# Side-chain requirements of a minibinder against a DUF3630 family protein

The starting design was a 63-residue, three-helix minibinder modelled against a gammaproteobacterial DUF3630 family protein, or possibly one domain of it. All structures and binding effects described here were inferred by computation, and none was observed.

Target sequence: MNRIRNLTGNIHTAANGQKTYDVFYASSGLIPVIGRLLQQQFGFSPQSTPAIGLDEIVIEIEKDGIKLSLGWDIWSGAYVLSFCEEGSQWVAHIAQFLDDEFSKSIYQQYVST

Starting design: SDEEEAKDLFRDLLIAARSGEPLDREELERFAELQGKTPDEVLEEMRELLERRREPYLIRVAQ

Predicted structure:
């Protein structure tokens, strides 16, 4: 099964309703870009210094008490993960915005080979 | 390539775990083979990854 490798994201909804937006083919360089976009567009701000390991990056972000995890790892790509119902509603909005934004050619440099 | 195949296999396994669906044994065994690991080592690594990111999951392999 050949899959098109681009920045098209997907929303995953767990049994408990928690939503995650995944961009499976994103390189780690996309994470700071997403952080800036979500801060500029929606006001999510970093809560802590990014945790950076050999094969992963995790940044906690927050808006009005609503926390999300913005992360990347070598197997999953980039993700925006919610922890509550209100956060999951934000993930749906974020997904729509980012899918539209990532269609632009300036972001294609972040597609992982 | 083997690298592309491994990423696609792990993605399928990860989606299954995050969905609470049984993991496909053939996919697990093929991924383990490509990584030079046992299936049990792969399952433990998946568990650790999902625990670190605090995402709901269930790991069990299809009969």
């Amino acid at each position: 099964m050949n899959r098109i490798r681009n920045l098209t994201g997907n929303i995953h909804t767990a049994a408990n309703g928690q939503k995650t937006y995944d961009v499976f083919y994103a390189s780690s360089g996309l994470i700071p870009v997403i952080g800036r976009l979500l801060q500029q567009q929606f006001g999510f701000s970093p809560q802590s210094t990014p945790a950076i390991g050999l094969d992963e990056i995790v940044i906690e972000i927050e808006k009005d008490g609503i926390k999300l995890s913005l992360g990347w790892d070598i197997w999953s790509g980039a993700y925006v993960l919610s922890f509550c119902e209100e956060g999951s509603q934000w993930v749906a909005h974020i997904a729509q915005f980012l899918d539209d934004e990532f269609s632009k050619s300036i972001y294609q440099q972040y597609v992982s080979t | 390539s083997d690298e592309e195949e491994a990423k696609d296999l792990f993605r399928d396994l990860l989606i299954a775990a995050r969905s609470g669906e049984p993991l496909d044994r053939e996919e697990l065994e093929r991924f383990a083979e490509l990584q030079g690991k046992t299936p049990d080592e792969v399952l433990e690594e998946m568990r650790e990854l999902l625990e670190r990111r605090r995402e709901p999951y269930l790991i069990r392999v299809a009969q």

The binder's first helix lay along target Arg3, Arg5, His12, Asp22, Phe24, Tyr25 and Trp75, and its second also touched Trp75. The third helix and following loop reached target strand residues including Asp22, Glu56, Tyr79 and Leu81. Each round mutated the best binder so far, the parent sequence, and was compared with it.

## 1. Positions 10 and 18

Mutating phenylalanine 10 to leucine and arginine 18 to threonine was predicted to diminish binding sharply, and no reliable complex emerged. In the first helix, Phe10 had rested against target Trp75, while Arg18 had contacted target His12 and formed a salt bridge with Asp22. Losing either the aromatic ring or the long, charged side chain could have been responsible.

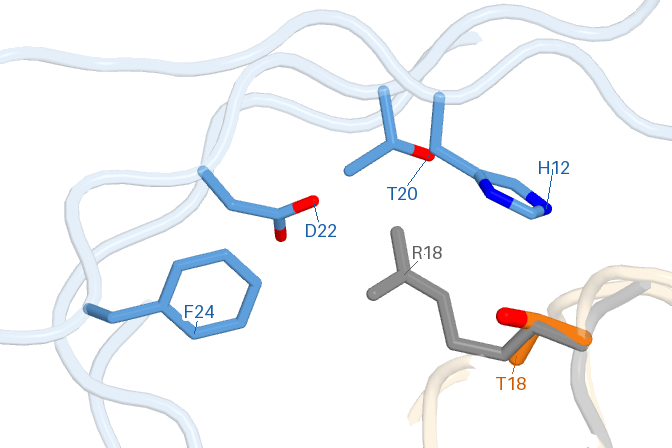
Arginine 18 to threonine, overlaid on the parent's pose near target His12, Asp22 and Phe24, with the old side chain gray, the new one orange and target residues blue. Here and below, any dashes link polar atoms that lie close in one sampled model; the description keeps to bonds found in a majority of the models.

## 2. Position 4

Changing glutamate 4 to methionine was computed to be unfavorable. Both side chains lay against target Arg5 from the start of the first helix, so the contacts offered no explanation, although an acidic group may suit that basic neighbor better.

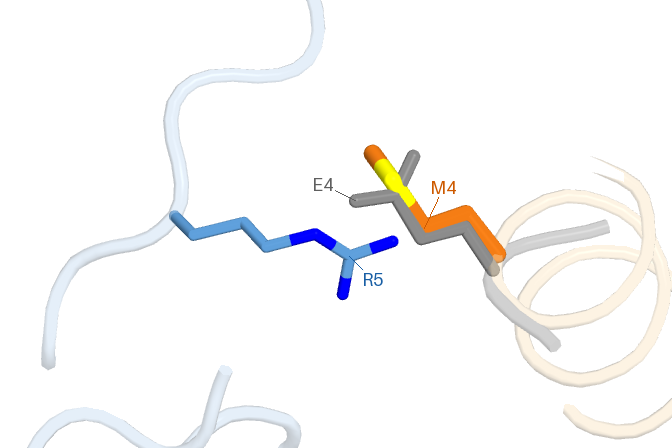
Glutamate 4 to methionine beside target Arg5.

## 3. Position 52

The mutation of arginine 52 to lysine, in the third helix, was predicted to diminish binding. Lysine kept the salt bridge with target Glu56 and also packed against it, but binder Pro56 lost contact with target Gln18. Arginine's broader charged group may have held this region in better register.

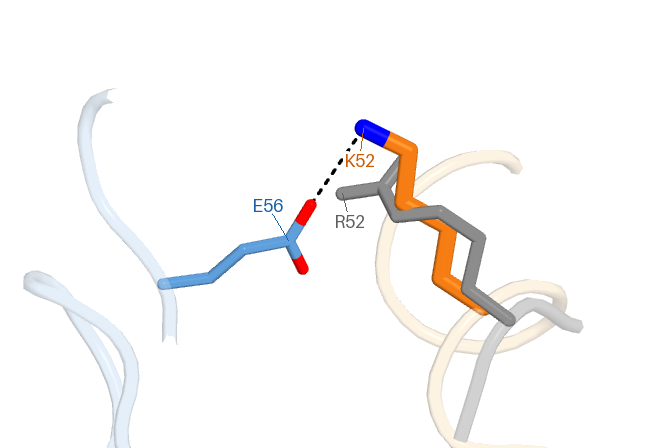
Arginine 52 to lysine beside target Glu56.

## 4. Position 53

Mutating arginine 53 to valine was computed to be strongly unfavorable, leaving the binder without a dependable placement. From the third helix, Arg53 had paired with target Asp22, hydrogen-bonded to Ser76 and leaned on Tyr79. Valine presumably lacked both the reach and the charge for this polar site.

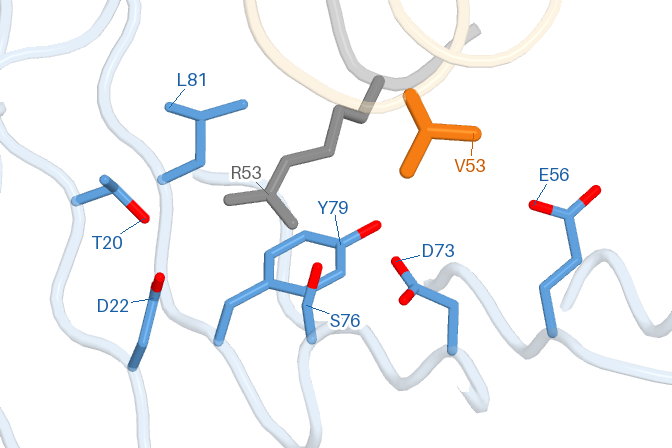
Arginine 53 to valine among target Asp22, Asp73, Ser76 and Tyr79.

## 5. Positions 31 and 53

Together, phenylalanine 31 to tyrosine and arginine 53 to asparagine were predicted to diminish binding severely, and the complex became uncertain. Phe31, in the second helix, had touched target Trp75. Asparagine, like valine, could not replace the salt bridge to target Asp22, which might have sufficed to explain the result; tyrosine's contribution remained unknown.

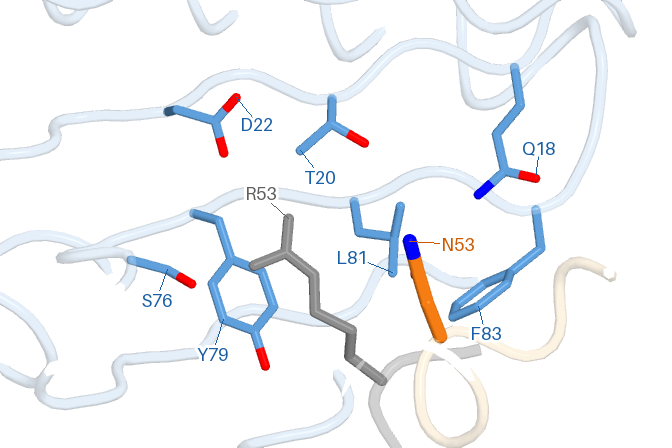
Arginine 53 to asparagine, superposed on the parent's pose near target Asp22, Ser76 and Tyr79.

## 6. Positions 49 and 53

The combination of leucine 49 to methionine and arginine 53 to lysine was predicted to boost binding, and it became the parent sequence. The binder shifted on the target. In the third helix, Met49 packed against target Asp73 and Trp75, which leucine had only grazed. Lys53 formed a salt bridge with target Asp73 in place of Asp22, hydrogen-bonded to Tyr79 and the Trp72 backbone, and lay against Glu56, Val58 and Tyr79.

Binder Arg11 and Leu14 settled onto target Trp75, and Arg18 gained a backbone hydrogen bond with target Ala15. The first helix lost its contacts with target Arg5, but Arg11 escaped the like charge of target Arg3. The benefit could not be assigned to either mutation alone.

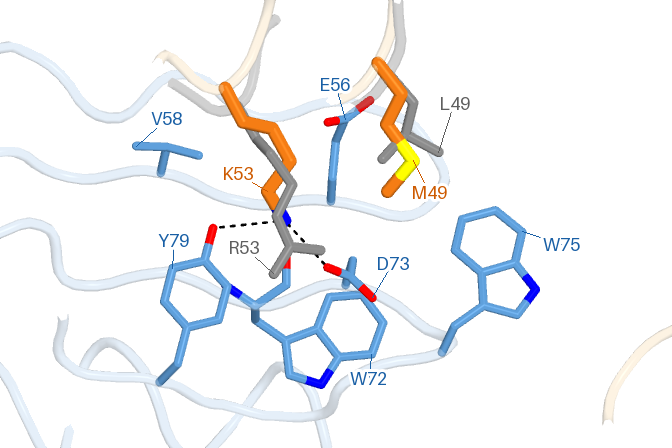
Arginine 53 to lysine and leucine 49 to methionine near target Glu56, Asp73, Trp75 and Tyr79, with the old binder laid onto the new pose.

## 7. Positions 11 and 55

Mutating arginine 11 to tyrosine and glutamate 55 to leucine was computed to be roughly neutral, so the parent sequence was retained. In the first helix, Tyr11 kept contact with target Phe24 and touched Ser76, but gave up arginine's packing and hydrogen bond at Trp75, from which binder Leu14 also withdrew. In the loop, Leu55 still touched target Tyr79, losing a hydrogen bond to it but removing a negative charge near target Asp73. Gains and losses may have cancelled.

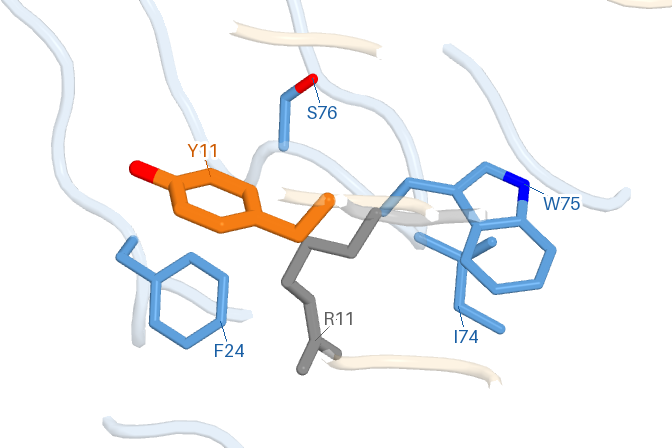
Arginine 11 to tyrosine near target Phe24, Trp75 and Ser76.

## 8. Positions 49 and 53

Methionine 49 to tyrosine, paired with lysine 53 to arginine, was computed to be highly unfavorable and yielded no trustworthy structure. Arginine had been accommodated in the starting design, so tyrosine may have crowded target Asp73 and Trp75. Losing lysine's hydrogen-bond network could also have mattered.

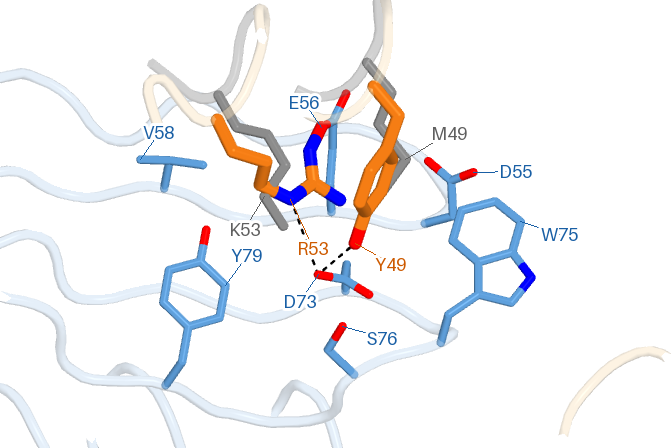
Lysine 53 to arginine and methionine 49 to tyrosine near target Glu56, Asp73, Trp75 and Tyr79.

## 9. Positions 10 and 53

With phenylalanine 10 mutated to methionine and lysine 53 to glutamate, binding was predicted to diminish greatly, and the binder's position was unresolved. Glutamate would face repulsion from target Glu56 and Asp73, while methionine removed the ring that had met target Trp75. Their effects were not separated.

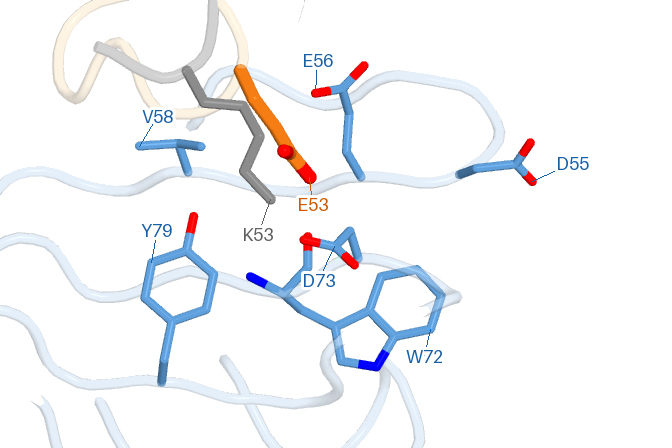
Lysine 53 to glutamate, overlaid on the parent's pose near target Glu56, Asp73 and Tyr79.

## 10. Positions 19 and 54

Changing serine 19 to proline and arginine 54 to alanine was computed to be markedly unfavorable, with no credible complex. Ser19 had merely brushed the target strand around His12, but proline could have distorted the end of the first helix. Alanine also removed a loop salt bridge to target Glu60.

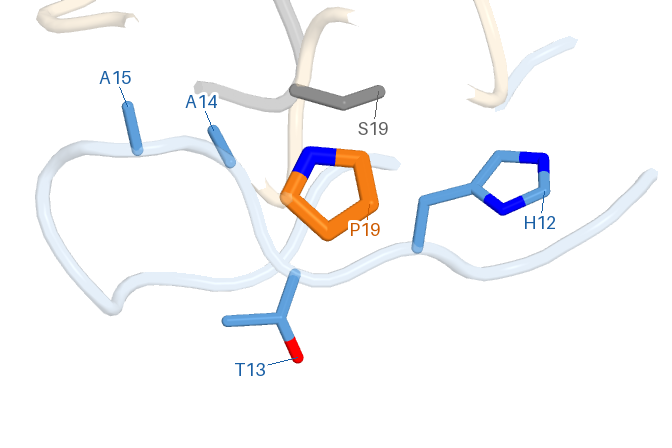
Serine 19 to proline beside target His12, Thr13, Ala14 and Ala15.

## 11. Position 18

On its own, arginine 18 to tyrosine was predicted to diminish binding drastically, and no arrangement could be trusted. Arg18 had paired with target Asp22 while lying against Tyr79. A rigid, neutral ring probably could not fill both roles.

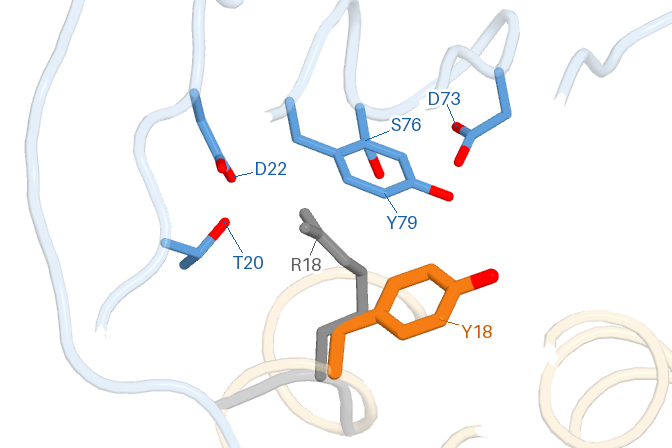
Arginine 18 to tyrosine, superposed on the parent's pose near target Asp22, Ser76 and Tyr79.

## 12. Positions 18 and 49

Arginine 18 to lysine with methionine 49 to valine was computed to be very unfavorable, leaving the binding mode in doubt. Lysine preserved the charge but might not have reached target Asp22, and the shorter valine might have fallen short of target Asp73 and Trp75.

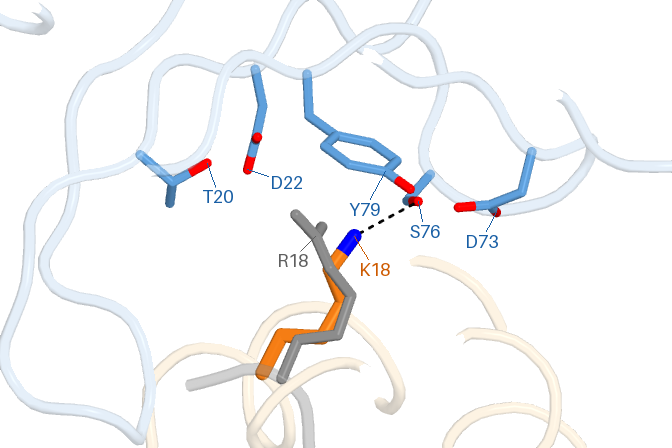
Arginine 18 to lysine near target Asp22, Asp73 and Tyr79.

## 13. Position 19

Mutating serine 19 to phenylalanine was predicted to boost binding, and this variant became the parent sequence. Where serine had made only glancing contact, the ring lay across target His12, Thr20, Asp22 and Phe24, probably covering exposed strand surface. Binder Ile15 took over from Arg11 against target Phe24, and Arg18 gained a hydrogen bond to target Ser76, although Lys53 no longer packed against target Tyr79.

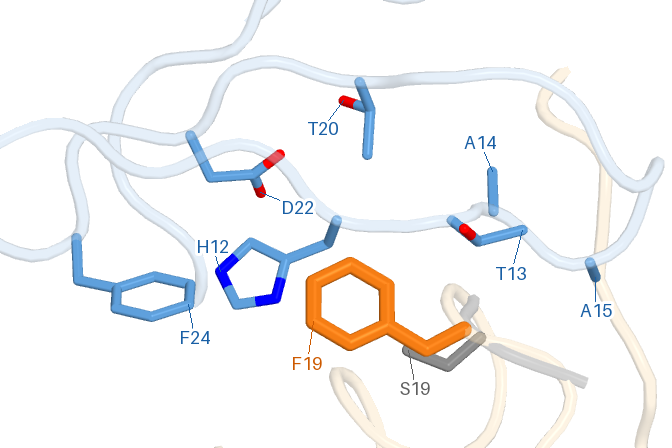
Serine 19 to phenylalanine among target His12, Thr20, Asp22 and Phe24.

## 14. Positions 52 and 57

The mutations arginine 52 to tyrosine and tyrosine 57 to leucine were together computed to be strongly unfavorable, giving no convincing complex. Tyr57, in the loop, had scarcely reached target Ala15. Losing the salt bridge from Arg52 to target Glu56 seemed the likelier cause, though it was not isolated.

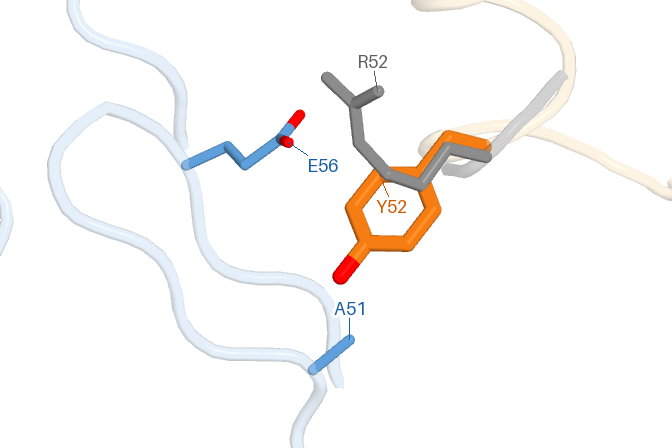
Arginine 52 to tyrosine, overlaid on the parent's pose near target Ala51 and Glu56.

## 15. Position 18

Tested alone, arginine 18 to lysine was predicted to diminish binding substantially. Lysine retained the hydrogen bonds to target Ser76 and the Ala15 backbone, but paired with Asp73 instead of Asp22 and no longer rested on Tyr79. Positive charge was apparently insufficient without arginine's length and flat guanidinium group.

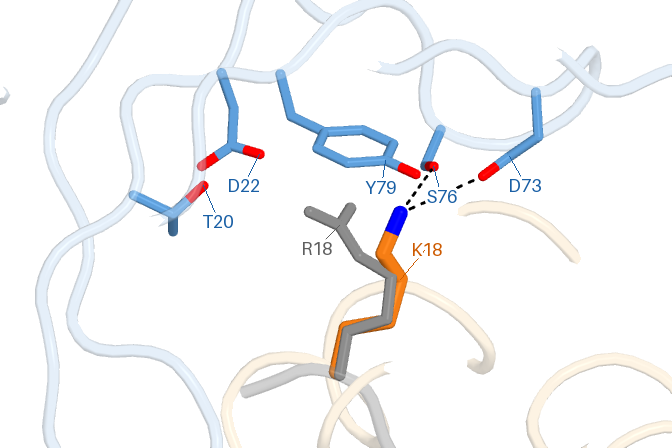
Arginine 18 to lysine among target Asp22, Asp73, Ser76 and Tyr79.

## 16. Position 20

Changing glycine 20 to tryptophan was computed to be severely unfavorable, and the binder could not be placed reliably. Gly20, just after the first helix, had only skimmed target Ala15, so its contacts explained little. Tryptophan may have clashed there or disrupted a turn that needed glycine's flexibility.

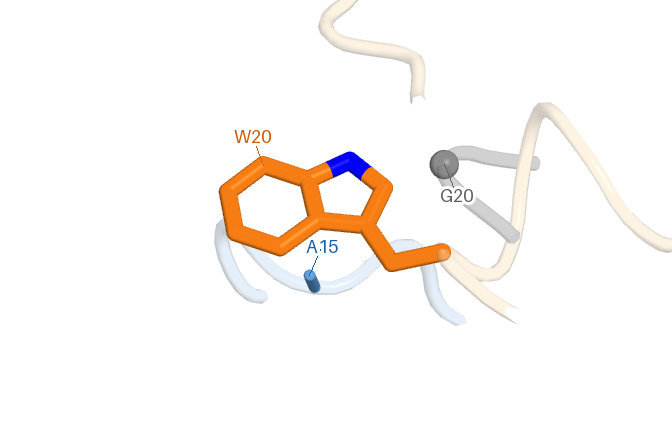
Glycine 20 to tryptophan beside target Ala15.

## What the target asks of a binder

The best design came from round 13 and carried serine 19 to phenylalanine, leucine 49 to methionine and arginine 53 to lysine. Its interface was modelled with confidence, and it was computed to be far more favorable than the starting design.

Final design: SDEEEAKDLFRDLLIAARFGEPLDREELERFAELQGKTPDEVLEEMREMLERKREPYLIRVAQ

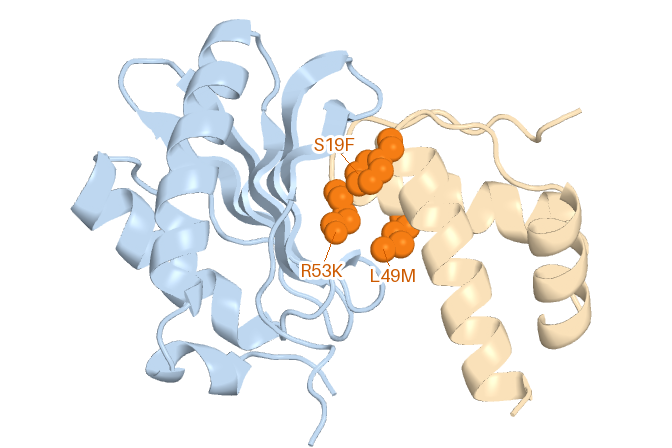
The final complex, with the target pale blue, the binder pale orange and side chains that differ from the start as orange spheres.

The predictions favored positive charges matched to the target's acidic residues: binder Arg18 with Asp22, Arg52 with Glu56, and Lys53 with Asp73. Arginine was preferred to lysine at positions 18 and 52, whereas Lys53 was favored in combination with Met49.

They also favored covering the target's aromatic residues. Binder Phe10, Arg11, Leu14 and Met49 surrounded target Trp75, while Ile15 and the large ring of Phe19 met target Phe24. In the loop, binder Glu55 and Pro56 added contacts around target Tyr79 and Leu81, although Glu55 could be replaced alongside Arg11 at little predicted cost.

The predictions argued against uncharged residues at binder positions 18 and 53, and against tryptophan at 20. On the weaker evidence of paired mutations, they also discouraged an acid at 53, proline at 19, tyrosine at 52, tyrosine or valine at 49, and removal of the ring at 10.